Designing a minibinder against YcaC

The target is YcaC, a putative bacterial hydrolase. The site considered here combines helical surfaces with a stretch of loop, and the binder is a helical miniprotein of 81 residues. Nothing was tested at the bench: all structures and effects on binding are a model's predictions.

Target sequence: MTYENFSADNAALLLIDHQVGTMGWAKSMPFEELKRNALMLAKAARILKLPVVLTSSMEEHAQGPLLSELEEILPTEFAGRIKRLGIVNAMDDENFAAAVKATGRKKLIIAGVTNDVCTVYPALSLVRDGFEVQVVADGGASPTAMADDIALRRMDKAGVTLTTTNQLIAELAGSWATPEGGQLVQVLMEAFGD

Starting binder: MDEVEEVIDAIEEAMARAPDAPDNDPNLAQMADDLDNFDDMSDKDLLRYLRNLLRKLRRSRPSPRLRRAIRRTRRRYRRRR

The two are predicted to dock like this:
Amino acid sequence: MTYENFSADNAALLLIDHQVGTMGWAKSMPFEELKRNALMLAKAARILKLPVVLTSSMEEHAQGPLLSELEEILPTEFAGRIKRLGIVNAMDDENFAAAVKATGRKKLIIAGVTNDVCTVYPALSLVRDGFEVQVVADGGASPTAMADDIALRRMDKAGVTLTTTNQLIAELAGSWATPEGGQLVQVLMEAFGD
Amino acid sequence: MDEVEEVIDAIEEAMARAPDAPDNDPNLAQMADDLDNFDDMSDKDLLRYLRNLLRKLRRSRPSPRLRRAIRRTRRRYRRRR
Repeated sequence: MTYENFSADNAALLLIDHQVGTMGWAKSMPFEELKRNALMLAKAARILKLPVVLTSSMEEHAQGPLLSELEEILPTEFAGRIKRLGIVNAMDDENFAAAVKATGRKKLIIAGVTNDVCTVYPALSLVRDGFEVQVVADGGASPTAMADDIALRRMDKAGVTLTTTNQLIAELAGSWATPEGGQLVQVLMEAFGD
Repeated sequence: MDEVEEVIDAIEEAMARAPDAPDNDPNLAQMADDLDNFDDMSDKDLLRYLRNLLRKLRRSRPSPRLRRAIRRTRRRYRRRR
């Protein structure tokens, strides 16, 4: 198999369940750090015009609403978000599965909360179904560090490429010298430069 | 205008107008527990969660557990300011 980077021309981003309540449960990472990483991915996708599927689970329950900043950054995708009612594996939800296939992309970038539930199972399903999958490990978190580590190891063993927010953004950029690359540098500087 | 204080006031007003029920609504019980865990959450995210809770109260009865959680939330919020 010939190696090929993920790019704006060949990949889609799936943001799974970045909801205020669910993120509060994910104690393996501070809430504001997890939020920062998820928003960096959303901003990068906007800059690169990457297809994005947003989804939530049980919004009217303790999981709560998606981060309001996701609506600010990706208003169209937020309006079309897939609202699931409790199916654990998002790929078992026919509306989410249809939205993923509607992107027309075979390279999928996933970040979700929690890594040990809402991220791991759709990632495994997508690899089984023949997609190339990267999971952004620090774009999600789990209730404990052990749960997070075991989920990441399970995904790695299944053929998921594990990455991080900075590493993924660099891969998508390809070059910092383009107009889009310069905008991506600003996303990184705003997130990590105080 | 302090939007967090305003939403908490609205939640307390809604709870005062509705008959109390036993602590048997598992969704409200979970929300009460979650509010105690929001120590490192920004005011914007707390506000968004509280607005969701207020909307939920239109269809649910309050409980003593939730009333206590809201009082604790207001105290923590004021202490952070």

The site's helices carry the target's nonpolar Val20, Trp25 and Phe31, along with Ser68 and the acidic Glu69, Glu71 and Glu72. The loop includes Glu59, His61, Ala62, Gly64 and Pro65. Each mutant is made from the running best, initially the starting binder, and its mutations are kept only if it comes out ahead.

Problem 1. What does p.Asp45Glu do in the binder's third helix?

Solution. It comes out behind the start in the prediction. Glutamate keeps the negative charge and adds a methylene group. Neither design can be placed reliably on the target, so contacts cannot explain the difference.

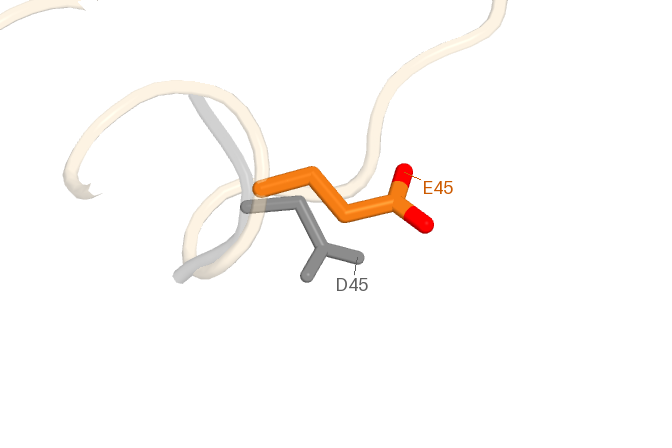
The p.Asp45Glu overlay shows the old side chain in gray and the new in orange; target residues, blue in close-ups, are too distant to appear here. The close-ups each come from a single predicted structure, whose polar contacts are dashed; the text follows the consensus of the predictions, so the two can differ.

Problem 2. How do p.Asp45Tyr, p.Lys56Asn and p.Arg59Tyr fare together?

Solution. In the prediction, this mutant comes out behind. Three charged side chains in helix 3 become neutral, two of them aromatic, and the binder's position remains uncertain.

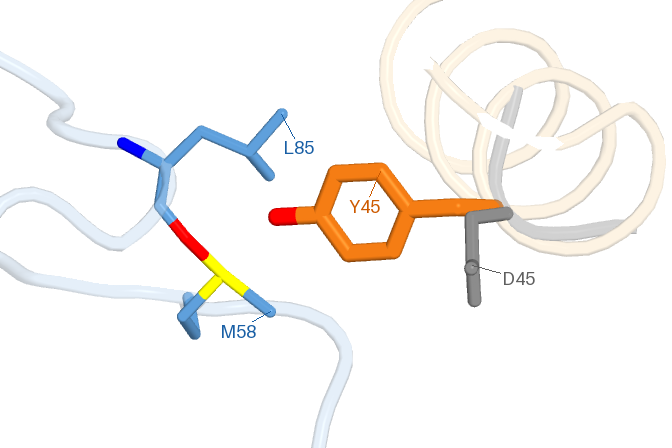
An overlay of p.Asp45Tyr, with target Met58 and Leu85.

Problem 3. What follows from p.Met41Thr, in the loop before helix 3, with p.Tyr49Leu in that helix?

Solution. The pair comes out behind in the prediction. Threonine shortens a flexible nonpolar side chain, and leucine removes an aromatic ring and its hydroxyl. There is no dependable complex in which to trace either effect.

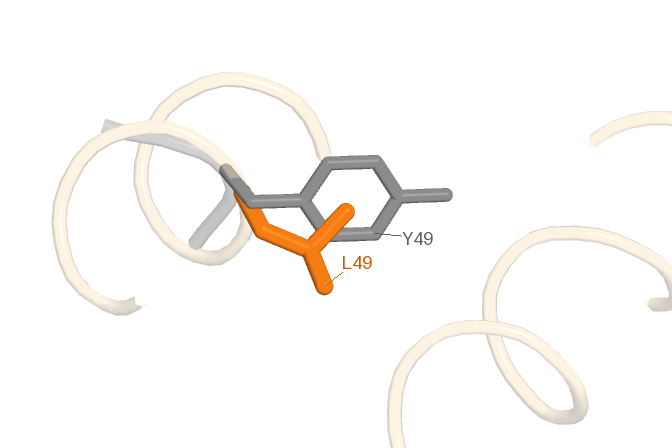
An overlay of p.Tyr49Leu, with no target residue near enough to draw.

Problem 4. Suppose p.Asn27His in helix 2 accompanies p.Met41Trp in the loop. What happens?

Solution. The prediction puts this mutant behind the start. Both positions gain bulkier, ring-bearing side chains, but no clear binding arrangement emerges.

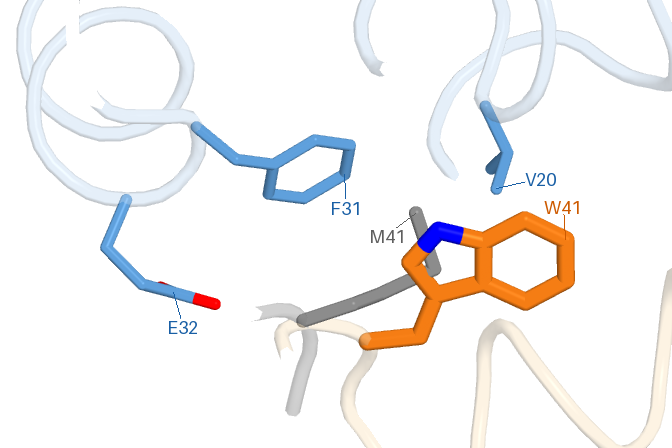
The p.Met41Trp mutation beside target Val20, Phe31 and Glu32.

Problem 5. What is the effect of p.Asp34Tyr in helix 2 with p.Tyr49Leu in helix 3?

Solution. This combination comes out behind in the prediction. One helix trades an acid for a ring while the other loses a ring, and placement stays unresolved. Both mutants containing Leu49 trail the start, though neither tests it alone.

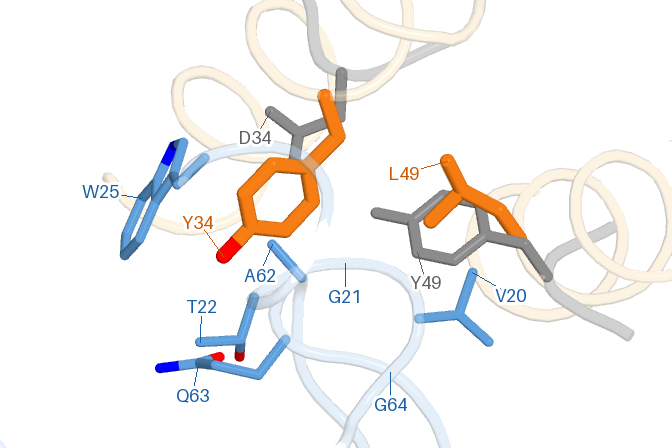
The p.Asp34Tyr and p.Tyr49Leu mutations, with target residues including Val20, Trp25 and Ala62.

Problem 6. How does p.Asp45Ser fare alone?

Solution. It falls behind in the prediction. Serine can hydrogen bond but is smaller and uncharged. Since glutamate also trails, both the length and the charge of aspartate may matter, although no trustworthy contacts show this.

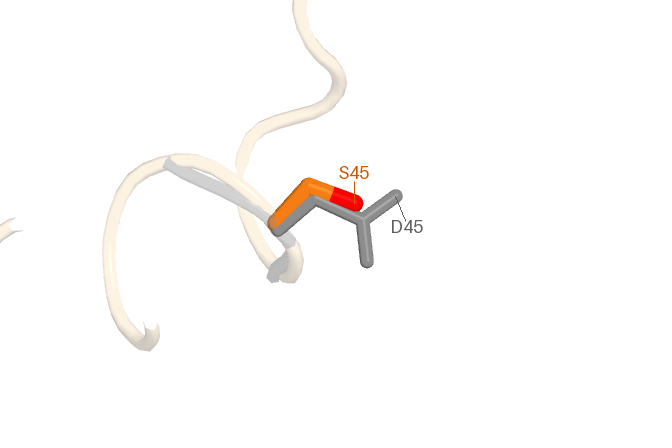
An overlay of p.Asp45Ser, with no target residue in drawing range.

Problem 7. What do p.Lys56Glu and p.Arg59Met do, late in helix 3?

Solution. Together they come out behind in the prediction. Reversing one positive charge and removing another might disfavor approach to an acidic site, but that is a guess without a reliable model of the complex.

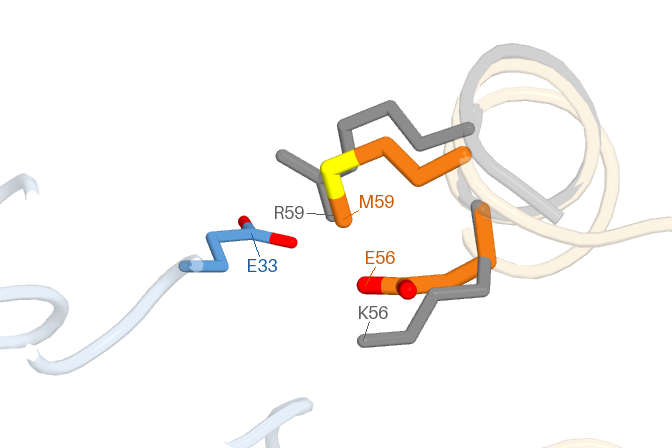
An overlay of p.Lys56Glu and p.Arg59Met, with target Glu33.

Problem 8. What about p.Asn27Phe in helix 2, with p.Arg48Leu and p.Tyr49Ile in helix 3?

Solution. The start stays ahead of this mutant in the prediction. Every mutation replaces a side chain capable of hydrogen bonding with a hydrocarbon one, and the added nonpolar surface does not settle the binder anywhere.

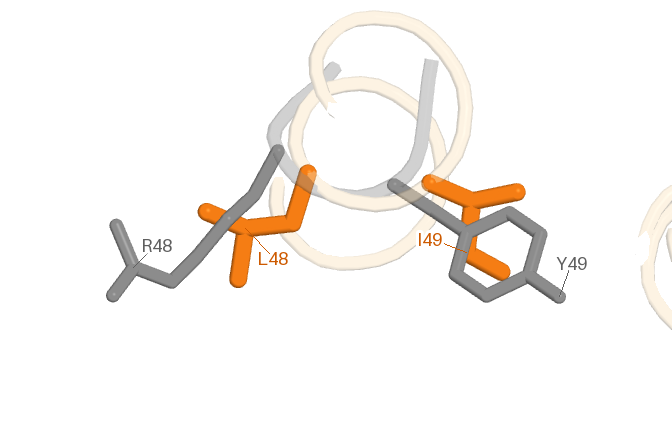
An overlay of p.Arg48Leu and p.Tyr49Ile, with no target residue close enough to show.

Problem 9. What does p.Gln30Leu do in helix 2?

Solution. Leucine comes out behind glutamine in the prediction. A polar amide gives way to a nonpolar branch of similar size. The docking is too uncertain to supply a reason.

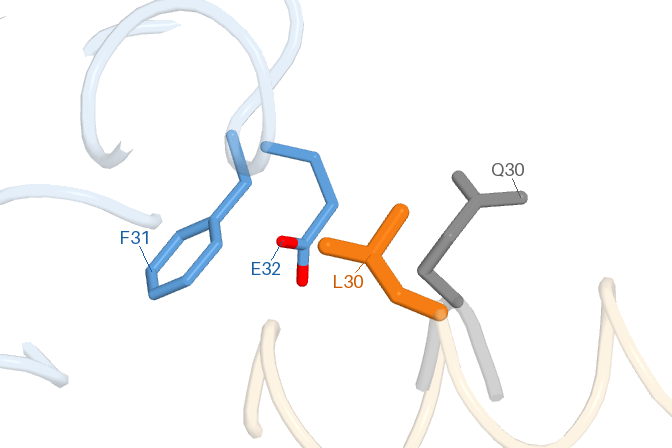
An overlay of p.Gln30Leu, with target Phe31 and Glu32.

Problem 10. How does p.Asn27Thr in helix 2 combine with p.Asn52Ser and p.Arg59Tyr in helix 3?

Solution. The mutant ends up behind in the prediction. Two amides become small alcohols and a positive charge becomes an aromatic ring, again without interpretable contacts. The start remains the running best.

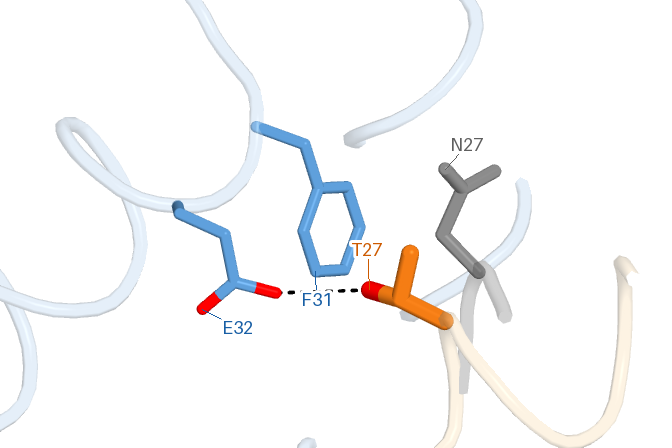
An overlay of p.Asn27Thr, with target Phe31 and Glu32.

Problem 11. What happens with p.Gln30Ile and p.Asp40Val, both in helix 2?

Solution. This mutant comes out far ahead in the prediction and becomes the running best. The binder now has a well-defined position, with its Ile30 against target Trp25 and Ala62, and its Val40 against target Phe31. Burying aspartate beside a phenyl ring would strip water from a charge without giving it a partner, so valine plausibly suits this patch better. Isoleucine also offers nonpolar surface, and this comparison cannot divide the credit.

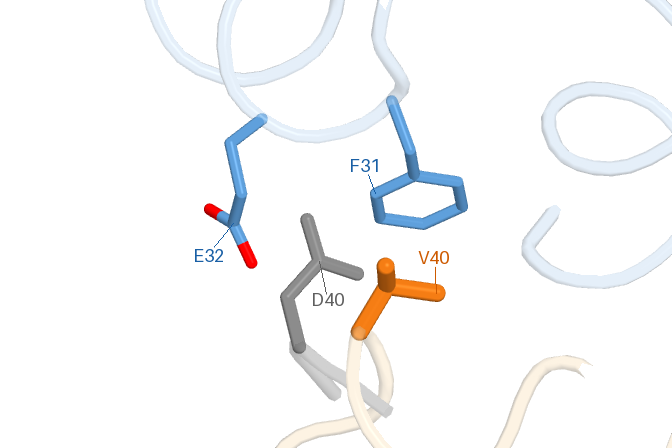
An overlay of p.Asp40Val, with target Phe31 and Glu32.

Problem 12. On this background, what do p.Ala14Leu in helix 1 and p.Arg48Gln in helix 3 do?

Solution. They come out far behind in the prediction. Binder position 14 makes no lasting target contact as either residue. Binder Arg48 rests on target Pro65 and forms a salt bridge with Glu71, whereas neutral glutamine keeps only the proline contact. Losing that charge pair is the likeliest cause, and a new salt bridge from binder Asp45 to target Lys35 apparently fails to compensate. An effect of Leu14 on the binder's fold cannot be excluded.

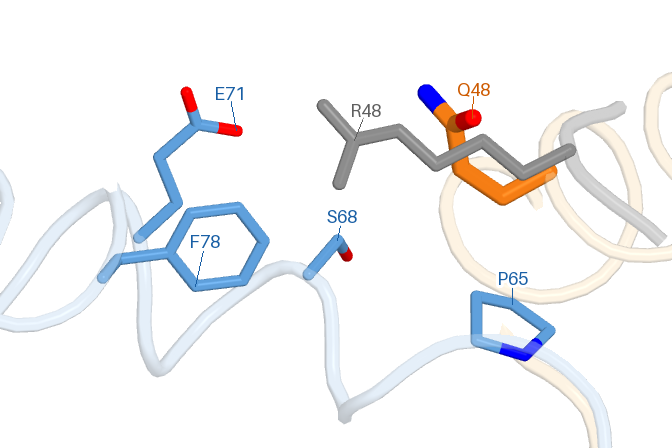
The p.Arg48Gln mutation with target Pro65, Ser68, Glu71 and Phe78.

Problem 13. What results from p.Asp45Glu, p.Tyr49Phe and p.Lys56Glu, all in helix 3?

Solution. The prediction leaves this mutant far behind, and its placement becomes uncertain. In the running best, binder Asp45 touches target Val20 and hydrogen bonds to the side chain and backbone of Ser68, despite the like charge of nearby Glu69. Binder Tyr49 hydrogen bonds to the target's Ala62 backbone and lies against Gly64, while binder Lys56 only grazes target His61. A longer acid may misalign the serine bonds, and phenylalanine lacks tyrosine's hydroxyl. Either could contribute, as could the charge reversal at position 56.

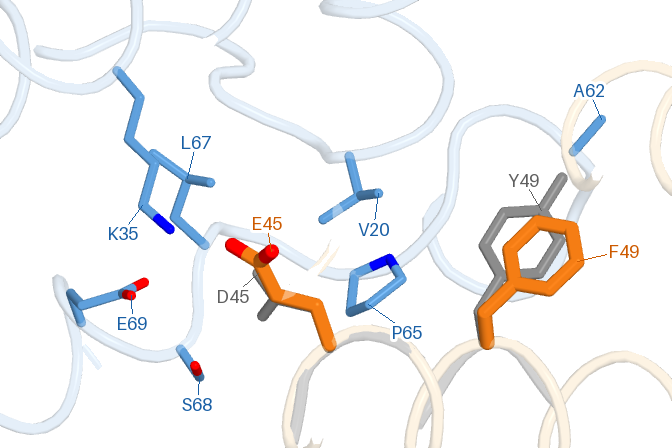
The p.Asp45Glu and p.Tyr49Phe mutations overlaid on the earlier pose, with target residues including Val20, Ala62 and Ser68.

Problem 14. How does p.Val40Met in helix 2 fare with p.Lys44Met and p.Asp45Glu in helix 3?

Solution. The trio comes out far behind in the prediction, with no reliable docking. In the running best, binder Val40 meets target Phe31, and binder Lys44 lies along target Ser68 and forms a salt bridge with Glu72. Methionine cannot supply that charge, and may fit the phenyl ring less neatly than compact valine. Every mutant containing Glu45 has fallen behind, which casts suspicion on it without clearing the other mutations.

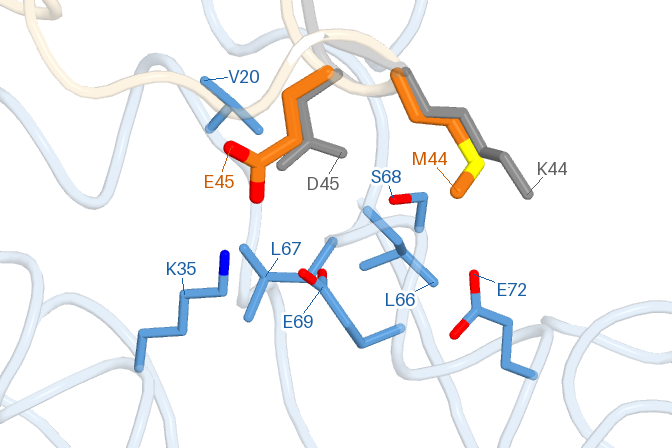
The p.Asp45Glu and p.Lys44Met mutations overlaid on the earlier pose, with target residues including Ser68, Glu69 and Glu72.

Problem 15. What follows from p.Asp34Ile in helix 2, with p.Lys56Tyr and p.Arg59His in helix 3?

Solution. The mutant comes out ahead in the prediction, and all three mutations are kept. Binder Asp34 touched and hydrogen bonded to target Trp25; Ile34 instead sits against target Gly21 and Gly24. Glycines leave a helix surface exposed, which a nonpolar side chain may cover at less cost than an acid. Binder Tyr56 only brushes target Glu60 and His61, much as lysine brushed His61, and position 59 has no persistent contact before or after.

Elsewhere, binder Met31 gains contact with target His61 and binder Asn52 bonds to that residue's backbone, while binder Arg48 leaves target Pro65. Ile34 is the most plausible contributor, but no mutant isolates it.

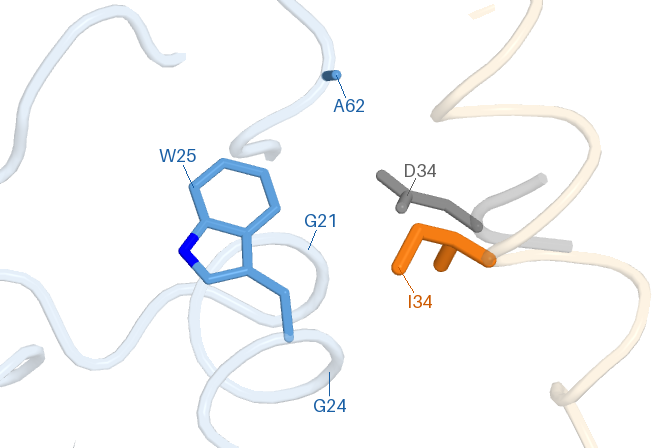
The p.Asp34Ile mutation with target Gly21, Gly24, Trp25 and Ala62.

Problem 16. What does p.Ile30Gln, a return to the starting residue in helix 2, do alone?

Solution. Glutamine comes out ahead in the prediction and is kept. It lies against target Trp25 and Ala62, just as isoleucine did. Binder Ile34 now also reaches Trp25, while packing is lost between binder Asn27, Met31 and Arg48 and target Ala62, His61 and Ser68, respectively. These shifts do not clearly explain the gain. Glutamine may suit a partly exposed position, which would also fit its lead over leucine. The result points to Val40 as the source of the advance in Problem 11, although the background has since changed.

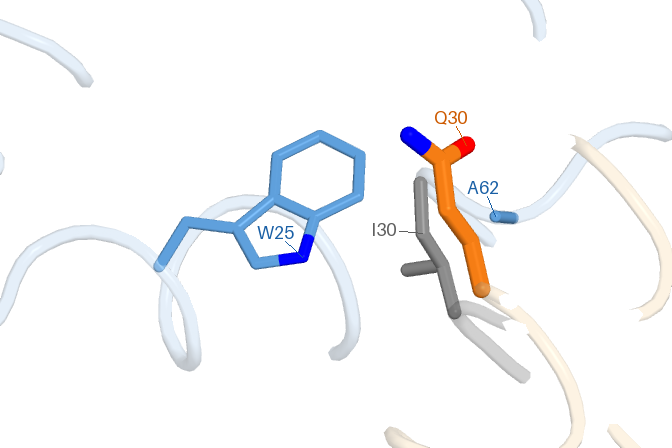
The p.Ile30Gln mutation with target Trp25 and Ala62.

The best design overall is this last mutant, far ahead of the start in the prediction and with a confidently modelled interface. It carries p.Asp34Ile, p.Asp40Val, p.Lys56Tyr and p.Arg59His.

Final binder: MDEVEEVIDAIEEAMARAPDAPDNDPNLAQMADILDNFDVMSDKDLLRYLRNLLRYLRHSRPSPRLRRAIRRTRRRYRRRR

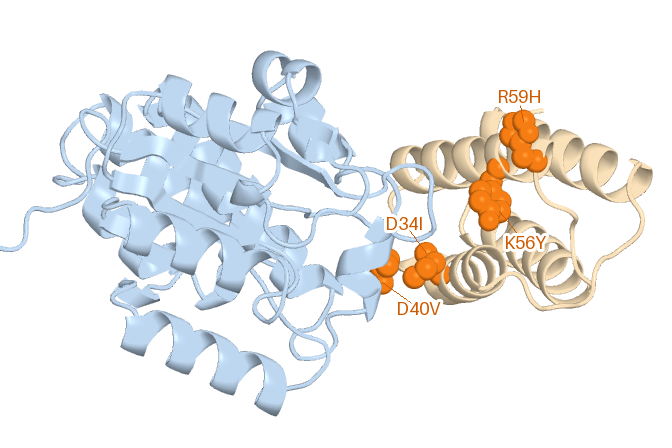
The whole final complex, with the target pale blue, the binder pale orange and side chains that differ from the start as orange spheres.

What does YcaC want from a binder? Over its nonpolar helical patch, the predictions favor aliphatic side chains in place of acids: binder Val40 on target Phe31, and binder Ile34 on target Gly21 and Trp25. Binder Met41 and Met31 add packing on target Val20 and Ala62, respectively. At binder position 30, glutamine is preferred to leucine or isoleucine.

Along the loop and acidic helix, the predictions favor keeping polar partners. Binder Lys44 and Arg48 pair with target Glu72 and Glu71, and the binder's short Asp45 bonds to target Ser68. Binder Tyr49 covers target Val20, Ala62 and Gly64 and, like binder Asn27, bonds to the Ala62 backbone. Binder Asn52 bonds to the backbone of target Glu59 in the final model.

The predictions argue against lengthening or neutralizing Asp45. Less directly, because the mutations came in groups, they also argue against removing the positive charges at binder positions 44 and 48 or replacing the tyrosine at 49.